# Two Helices Against an Acidic-Rimmed Groove: A Minibinder for a *Candida glabrata* EF-Hand Protein

The target is a protein from the yeast *Candida glabrata* whose sequence carries EF-hand repeats, the helix-loop-helix units best known from calcium-binding proteins such as calmodulin. The surface addressed here poses a two-part problem. Its middle is greasy, lined with leucine, phenylalanine, methionine and valine, and rewards side chains that can bury themselves. Its rim is crowded with glutamate and aspartate, which favor positive charge and punish negative charge. A binder has to satisfy both at once, with each side chain in the right place.

None of the binders described here was ever made or tested; the structures and the effects on binding are all computed.

Target sequence: MSGIRMSPARGSQLTEEQRQEIFEAFSLFDMNNDGYLDYHELKVAMRALGFDLSKREVLDLIDKHDNDRRRQIKYDDFFQEMGERMLKRDPVEEIKRAFQLFDKNGDKKITVQDLREVAQELGENLTMEECHAMIDEFDMDDDGAINEEEFISICMDN

The binder is a 63-residue minibinder built from two helices.

Starting binder: GSSSKEELERIIERLKIRLSELIKAYREAREEGESREKRRKLARKIFELMVALLFAIKELAKQ

Folding the sequences together gives this model.
Amino acid sequence: MSGIRMSPARGSQLTEEQRQEIFEAFSLFDMNNDGYLDYHELKVAMRALGFDLSKREVLDLIDKHDNDRRRQIKYDDFFQEMGERMLKRDPVEEIKRAFQLFDKNGDKKITVQDLREVAQELGENLTMEECHAMIDEFDMDDDGAINEEEFISICMDN
Amino acid sequence: GSSSKEELERIIERLKIRLSELIKAYREAREEGESREKRRKLARKIFELMVALLFAIKELAKQ
């Protein structure tokens, strides 16, 4: 059990898309680019990957790997933990949950109006043309909206 | 606790800044006629960040 072979071997079970997803989630929240996440960054990064853990669960996760008493998690440990969880999850269910956040009316479509409303909630003022353009990047049937099946297909990166 | 709420609020504000940066990059990619593949990649990142922000805001409301 010597050496560092465990990290590369664990990565081989994940798809390239899953590995990239883990890296991007970590990078998004590693505000100072030092290769560590604190408690809040970790909780939100895990939520972005679809994992909704309690405060105690997140702290336990940090404590499991916190040999330096930094109260933070480093990338390699994050990659290991997220990789294990991603291998057990159903990616379609995660994408469906994300879809529901945009589909405020429950009509199973992300419309230009839905996208504008979400952007406004987040402090952005997207134009109608920009919302149409963003939807058109993913819209296969040219109906001006993204249905759940289209969203799943695009997010699966296939 | 209550200090957790303040830290989450700070994270949300930083994510909003990054969302603004991504939206600016998407606008520039459209104006410069960048490839559809590049525009789709940026748009996907914007969607993913919007999802992360919506989840973070819902978590904040639970605090």

In the starting model, helix 2 of the binder supplied most of the greasy contact. Its F47 packed on target F102, L115 and F138, M50 reached L122 and V118, and L54 sat on L101 and V118. Binder arginines worked the rim: R27 paired with target E130, R30 with E129, and R36 and R39 with E137. Helix 1 added L19, I23 and Y26 along the other side. Each step below made two substitutions in the best design so far.

## I11V and R39W

As for I11V with R39W, the binder was predicted to end up binding worse, so the starting design was kept. On helix 1, I11 had packed on target F29; the shorter V11 only grazed V44. On helix 2, R39 had formed a salt bridge with target E137, and W39 hardly met that residue. Swapping a positive charge for a neutral ring beside a glutamate probably hurt, though the two changes were not separated.

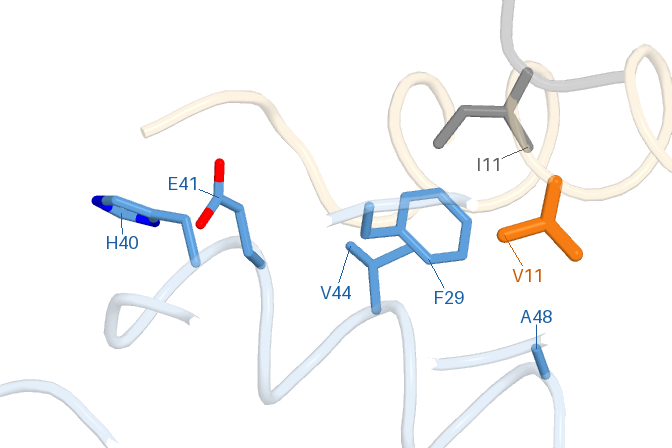
Close-up of I11V, with the old side chain gray, the new one orange, and target residues F29, H40, E41, V44 and A48 blue. Throughout, dashed lines are the polar contacts of just the one model drawn; only those that persist from model to model count as bonds in the text.

## Y26W and V51A

The variant with Y26W and V51A was compared with the best design so far, and its predicted binding was judged better. It became the new best. On helix 1, Y26 had packed on target M134 and hydrogen-bonded to E137. W26 kept both and added E130 and A133. On helix 2, V51 had packed on A98 and F102, while A51 made only marginal contact there. The larger aromatic surface of tryptophan is a likely source of the gain, but the pair was tested together.

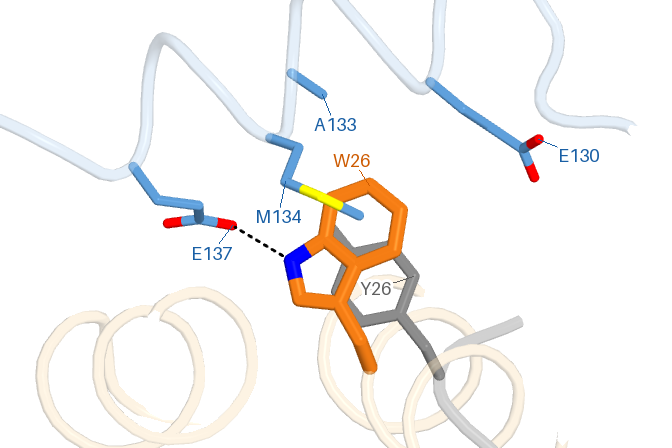
Close-up of Y26W, with the old side chain gray, the new one orange, and target residues E130, A133, M134 and E137 blue.

## L15Y and L53M

On the matter of L15Y with L53M, predicted binding was unaffected, and the best design so far stood. L15, on helix 1, had packed on target F29; Y15 found no lasting partner. L53, on helix 2, had packed on L122, and M53 did the same. Methionine is also greasy and flexible, which may be why it could stand in for leucine. The contact lost at position 15 seems to have been worth little.

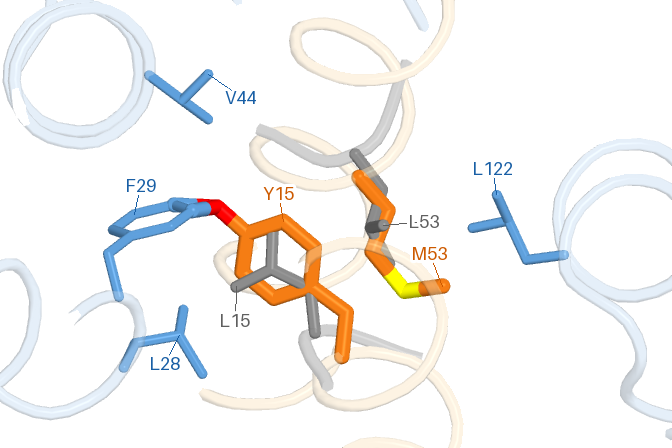
Close-up of L15Y and L53M, with the old side chains gray, the new ones orange, and target residues L28, F29, V44 and L122 blue.

## R14M and R36K

Predicted affinity for R14M with R36K showed no departure from the best design so far, which was retained. R14 on helix 1 had hydrogen-bonded to the backbone of target L28 and packed on M31; M14 held neither. At the start of helix 2, R36 had bonded to the backbone of D136 and E137 and formed a salt bridge with D139. K36 kept only the salt bridge. Preserving the positive charge was perhaps enough at this acidic edge.

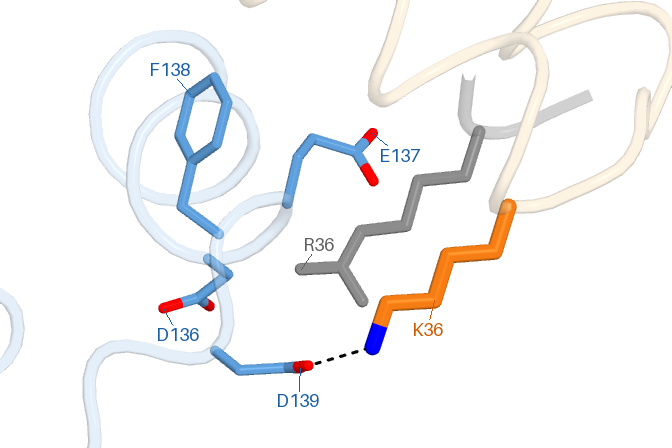
Close-up of R36K, with the old side chain gray, the new one orange, and target residues D136, E137, F138 and D139 blue.

## F47D and F55K

F47D with F55K was a large predicted loss for binding, and neither was carried forward. F47, in the middle of helix 2, had packed on target F102, L115, M134, F138 and F151; D47 kept only F138. Further along the helix, F55 had packed on R47, R97 and L101, whereas K55 merely brushed D52 and L101. A charged aspartate is poorly suited to a greasy pocket, and a lysine gains nothing from nearby arginines. The first problem looks the more serious, but the step cannot prove it.

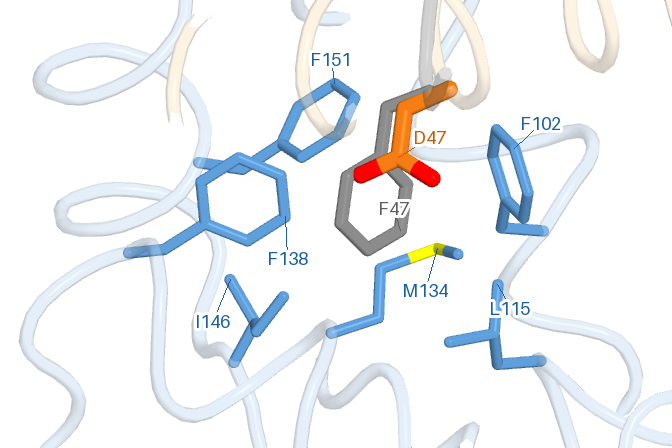
Close-up of F47D, with the old side chain gray, the new one orange, and target residues F102, L115, M134, F138, I146 and F151 blue.

## R14H and L54F

As for R14H with L54F, the binder was expected to end up binding worse, and the best design so far was unchanged. H14 kept the contacts of R14 with target L28 and M31. On helix 2, L54 had packed on L101 and V118, but F54 held only L101. Phenylalanine is bulkier and more rigid than leucine, so it may have fitted this spot less well.

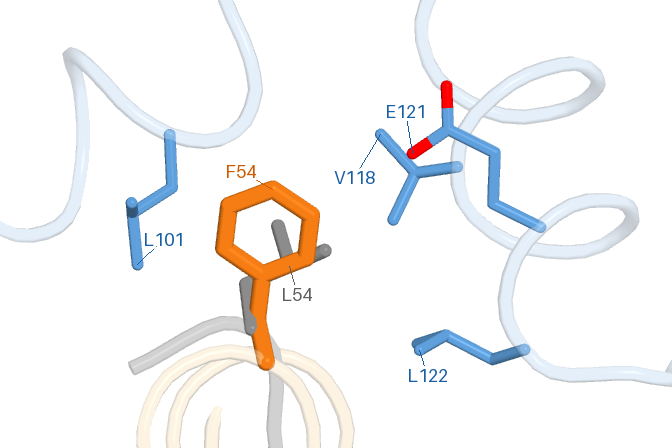
Close-up of L54F, with the old side chain gray, the new one orange, and target residues L101, V118, E121 and L122 blue.

## F47W and E48Q

The variant with F47W and E48Q was set against the best design so far, and its binding was judged better by prediction. It took over as the new best. W47 kept the greasy partners of F47 and added target I110, I135, I146 and I154, plus a hydrogen bond to the backbone of M134. Next to it on helix 2, E48 had sat near E21, like charge against like; the neutral Q48 instead hydrogen-bonded to the backbone of I154. Greater aromatic surface and one less repulsion both fit the result, and their shares are unknown.

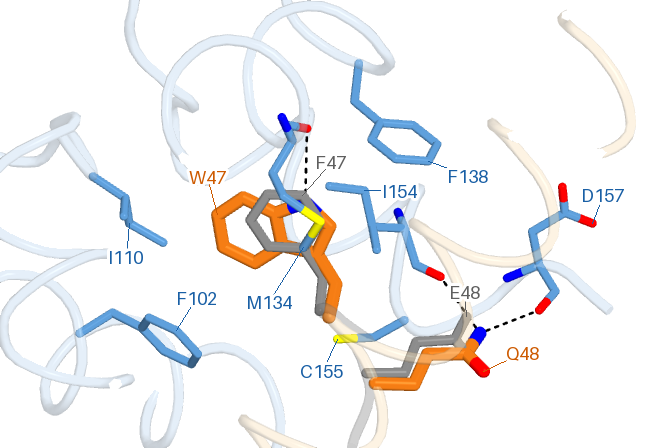
Close-up of F47W and E48Q, with the old side chains gray, the new ones orange, and target residues F102, I110, M134, F138, I154, C155 and D157 blue.

## R40A and L54M

On the matter of R40A with L54M, predicted binding was unaffected, so the best design so far remained in place. R40 on helix 2 had hydrogen-bonded to the backbone of target E137 and packed on F138; A40 packed only on E137. M54 kept L54's contacts with L101 and V118, trading F102 for L122. Flexible methionine probably suits this greasy patch about as well as leucine does.

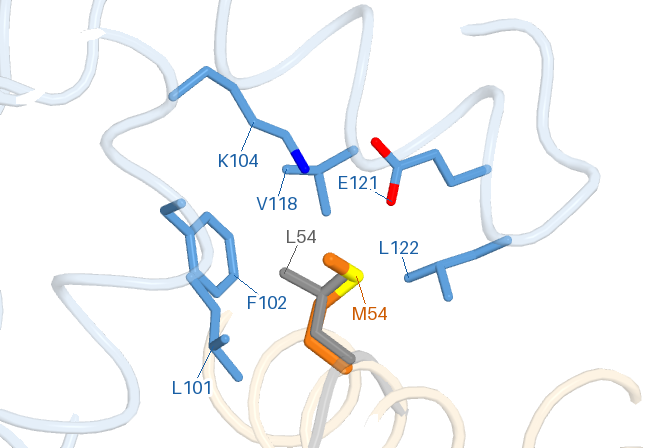
Close-up of L54M, with the old side chain gray, the new one orange, and target residues L101, F102, K104, V118, E121 and L122 blue.

## R27M and R44A

Predicted affinity for R27M with R44A was a decline from the best design so far, and both substitutions were dropped. R27, on helix 1, had formed a salt bridge with target E130 and a hydrogen bond to the backbone of N125; M27 still packed on E130 but lost both polar links. R44, on helix 2, had packed on F138, I154 and D157, with a salt bridge to D157 and hydrogen bonds to the backbone of S153 and I154. A44 just grazed F138 and I154. Removing two positive charges from an acidic rim is the likely cost.

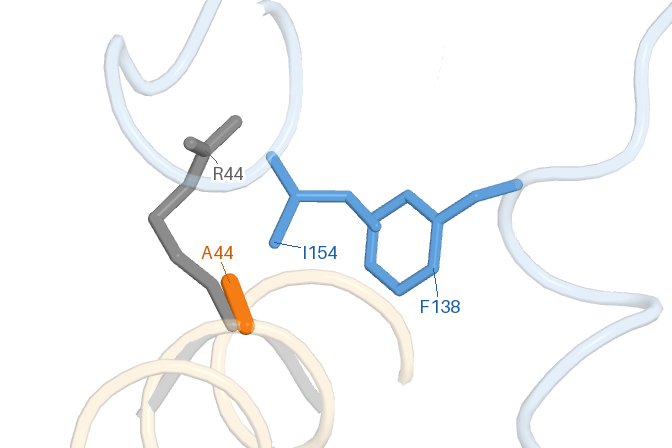
Close-up of R44A, with the old side chain gray, the new one orange, and target residues F138 and I154 blue.

## R36K and K58L

R36K with K58L was binding-neutral by prediction, and the best design so far was kept. R36K was now tried beside W47, and K36 again held a salt bridge, this time the one R36 had made with target E137. Near the end of helix 2, K58 had packed on L101, which L58 scarcely met. As before, the charge at position 36 seems to matter more than the choice between lysine and arginine.

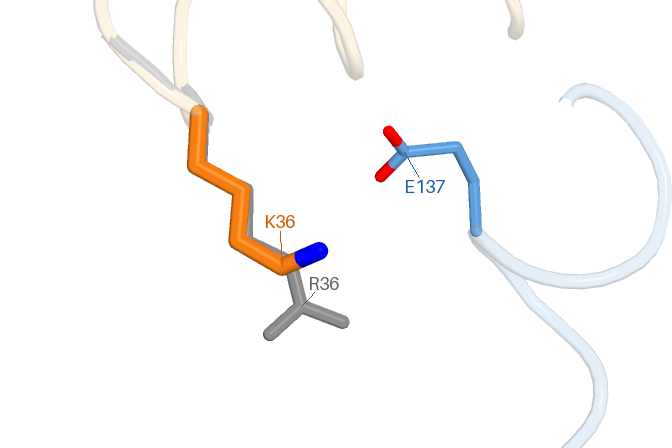
Close-up of R36K, with the old side chain gray, the new one orange, and target residue E137 blue.

## R27K and Q48E

As for R27K with Q48E, the binder was modelled as ending up worse at binding, and the best design so far held. K27 kept the salt bridge with target E130 but lost the hydrogen bond to the backbone of N125. E48 gave up the bond to the backbone of I154 and again lay near a target glutamate, this time E17. Restoring a negative charge beside another is a plausible cause, as is the missing bond at position 27.

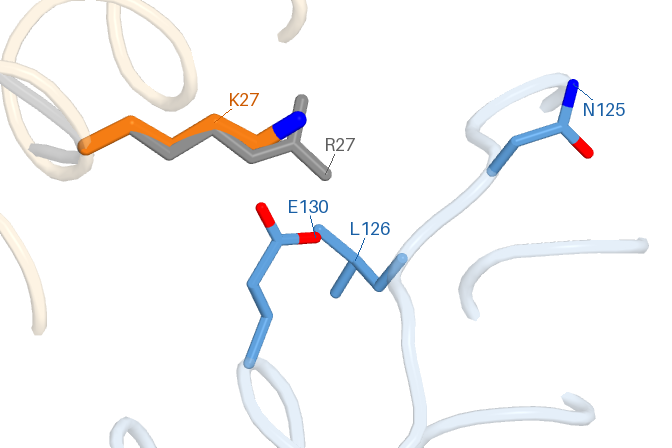
Close-up of R27K, with the old side chain gray, the new one orange, and target residues N125, L126 and E130 blue.

## R36M and R40F

The variant with R36M and R40F was compared with the best design so far, and its predicted binding was judged worse. It was set aside. M36 had no stable partner where R36 had paired with target E137. F40 still packed on F138 but lost the hydrogen bond to the backbone of E137. That same bond had been given up in R40A without a predicted penalty, so the lost charge at 36 is the likelier cause, though the bulk of F40 cannot be excluded.

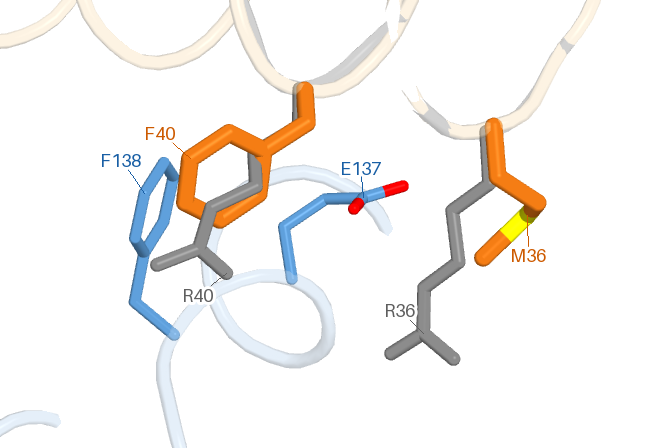
Close-up of R40F and R36M, with the old side chains gray, the new ones orange, and target residues E137 and F138 blue.

## S3G and F55L

On the matter of S3G with F55L, predicted binding improved, and this became the new best. Neither S3 nor G3, near the start of the binder, touched the target. On helix 2, F55 had packed on target R97, and L55 packed on both R97 and A98. The smaller, flexible leucine may simply fit better here, but the contacts explain only part of the result, and position 3 was not tested alone.

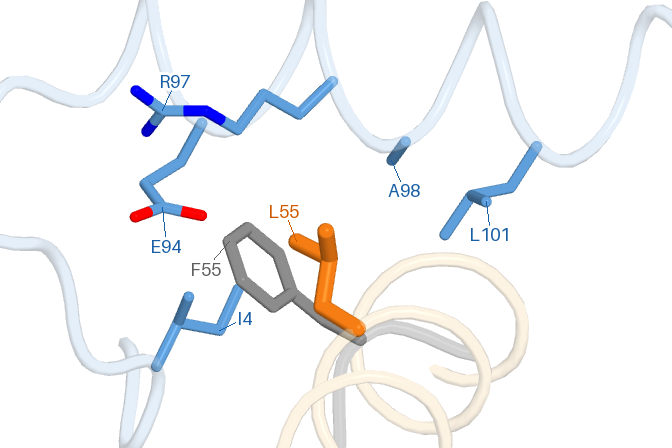
Close-up of F55L, with the old side chain gray, the new one orange, and target residues I4, E94, R97, A98 and L101 blue.

## E9R and I11K

Predicted affinity for E9R with I11K showed no departure from the best design so far, which was carried on. Both residues sit early in helix 1, and neither had been in contact with the target. R9 remained free, while K11 formed a salt bridge with target E21. An added charge pair at an exposed edge often brings little, since both partners must give up water to form it.

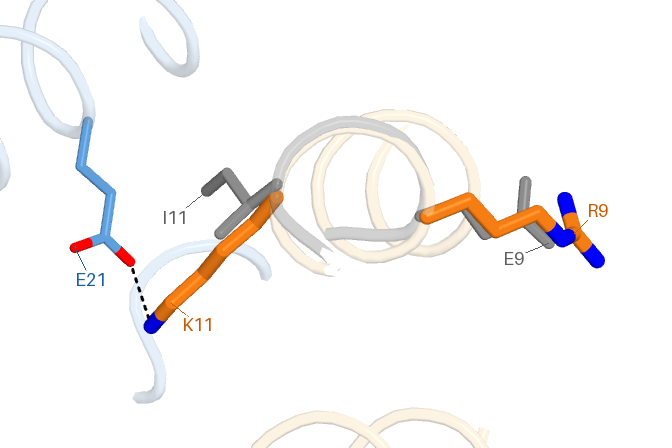
Close-up of I11K and E9R, with the old side chains gray, the new ones orange, and target residue E21 blue.

## L53I and A56N

L53I with A56N was expected to be binding-neutral, and the best design so far was not replaced. I53 packed on target L122 just as L53 had. A56, also on helix 2, made no contact before or after becoming N56. One greasy side chain for another of similar size is a mild change, consistent with the result.

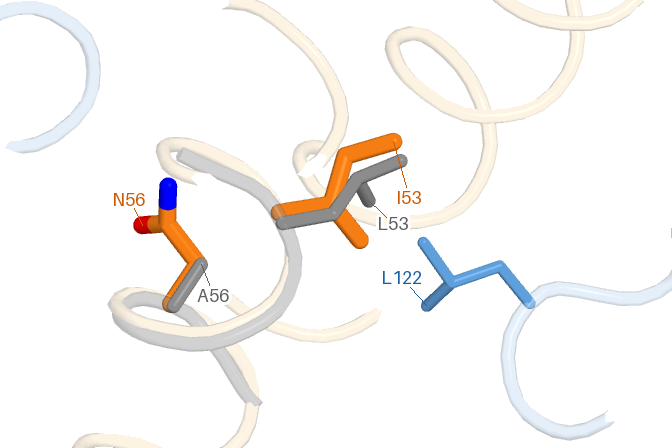
Close-up of L53I and A56N, with the old side chains gray, the new ones orange, and target residue L122 blue.

## R30Y and A43F

As for R30Y with A43F, the binder was predicted to end up binding far worse, and the best design so far was retained. On helix 1, R30 had paired with target E129; Y30 packed on A133 instead. On helix 2, A43 had only skimmed M134 and F138, while F43 packed on both. Yet the whole binder shifted on the target, and R27 and R44 lost backbone hydrogen bonds. The bulk of F43 may have forced that move, so its new contacts came at a price.

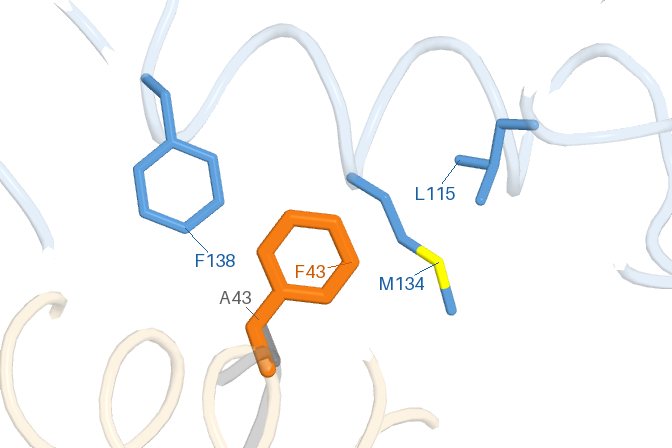
Close-up of A43F, with the old side chain gray, the new one orange, and target residues L115, M134 and F138 blue.

## R30M and R44N

The variant with R30M and R44N was weighed against the best design so far, and its predicted binding was judged equivalent. Nothing was carried forward. M30 lost the salt bridge with target E129 and barely met E130. N44 gave up the salt bridge with D157 and the bonds to the backbone of S153 and I154, but still packed on F138 and hydrogen-bonded to D157. That surviving polar link may be why asparagine was tolerated.

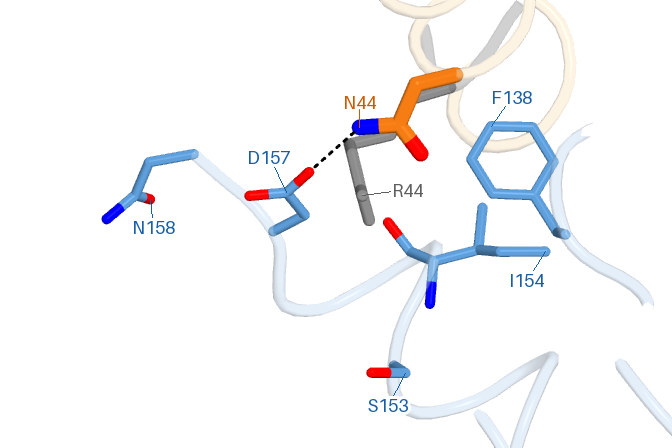
Close-up of R44N, with the old side chain gray, the new one orange, and target residues F138, S153, I154, D157 and N158 blue.

## W26G and W47I

On the matter of W26G with W47I, predicted binding suffered, and the best design so far was left as it was. W26 had packed on target E130, A133 and M134; G26, with no side chain, touched nothing. I47 kept M134, F138, F151 and I154 but lost F102, I110, L115, I135 and I146, along with the hydrogen bond to the backbone of M134. Losing aromatic surface at two places is the probable reason.

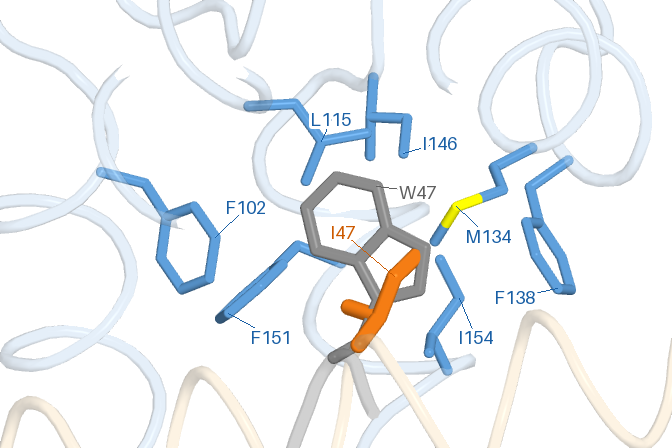
Close-up of W47I, with the old side chain gray, the new one orange, and target residues F102, L115, M134, F138, I146, F151 and I154 blue.

## The final design

The overall best was the design that took in S3G and F55L, on top of Y26W, V51A, F47W and E48Q. It was predicted to bind far better than the starting binder.

Final binder: GSGSKEELERIIERLKIRLSELIKAWREAREEGESREKRRKLARKIWQLMAALLLAIKELAKQ

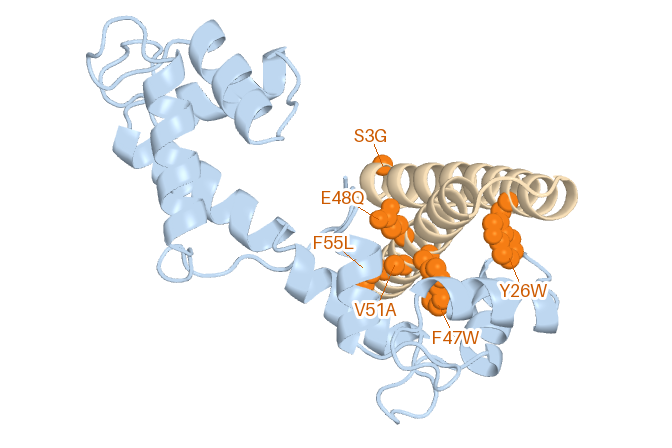
The whole final complex, with the target pale blue, the binder pale orange, and the side chains that differ from the start shown as orange spheres.

## What this target wants from a binder

The predictions favor a large aromatic anchor at binder position 47, in the greasy pocket formed by target F102, L115, M134, F138 and F151. Tryptophan did best there, while aspartate and isoleucine both appeared in weaker designs. Position 26 tells a similar story against target A133 and M134: tryptophan came with a gain, glycine with a loss. Every one of these substitutions had a partner, so the pattern is stronger than any single step.

Around the anchor, the predictions favor greasy side chains of moderate size. Position 53 accepted leucine, methionine or isoleucine against target L122. Position 54 accepted leucine or methionine, but phenylalanine came with a loss. Leucine looks suitable at 55, and lysine there came with a large loss, shared with F47D. Position 43 is best kept small, since phenylalanine there coincided with a shifted binder and much weaker predicted binding.

On the acidic rim, positive charge is favored at 36, where lysine replaced arginine without harm but methionine came with a loss. Arginine looks best at 27, facing target E130 and N125, and is the safer choice at 39, facing E137. Position 44 wants a polar link to target D157, which arginine or asparagine can supply and alanine cannot. Position 30 seems less demanding, because methionine was tolerated. At 48, neutral glutamine looks preferable to glutamate, which lies close to target glutamates.

The things to avoid are a charge in the greasy pocket, a negative charge facing the acidic rim, and extra bulk where the helices already sit close to the target. New contacts alone are a poor guide: A43F gained them and was still predicted to bind far worse.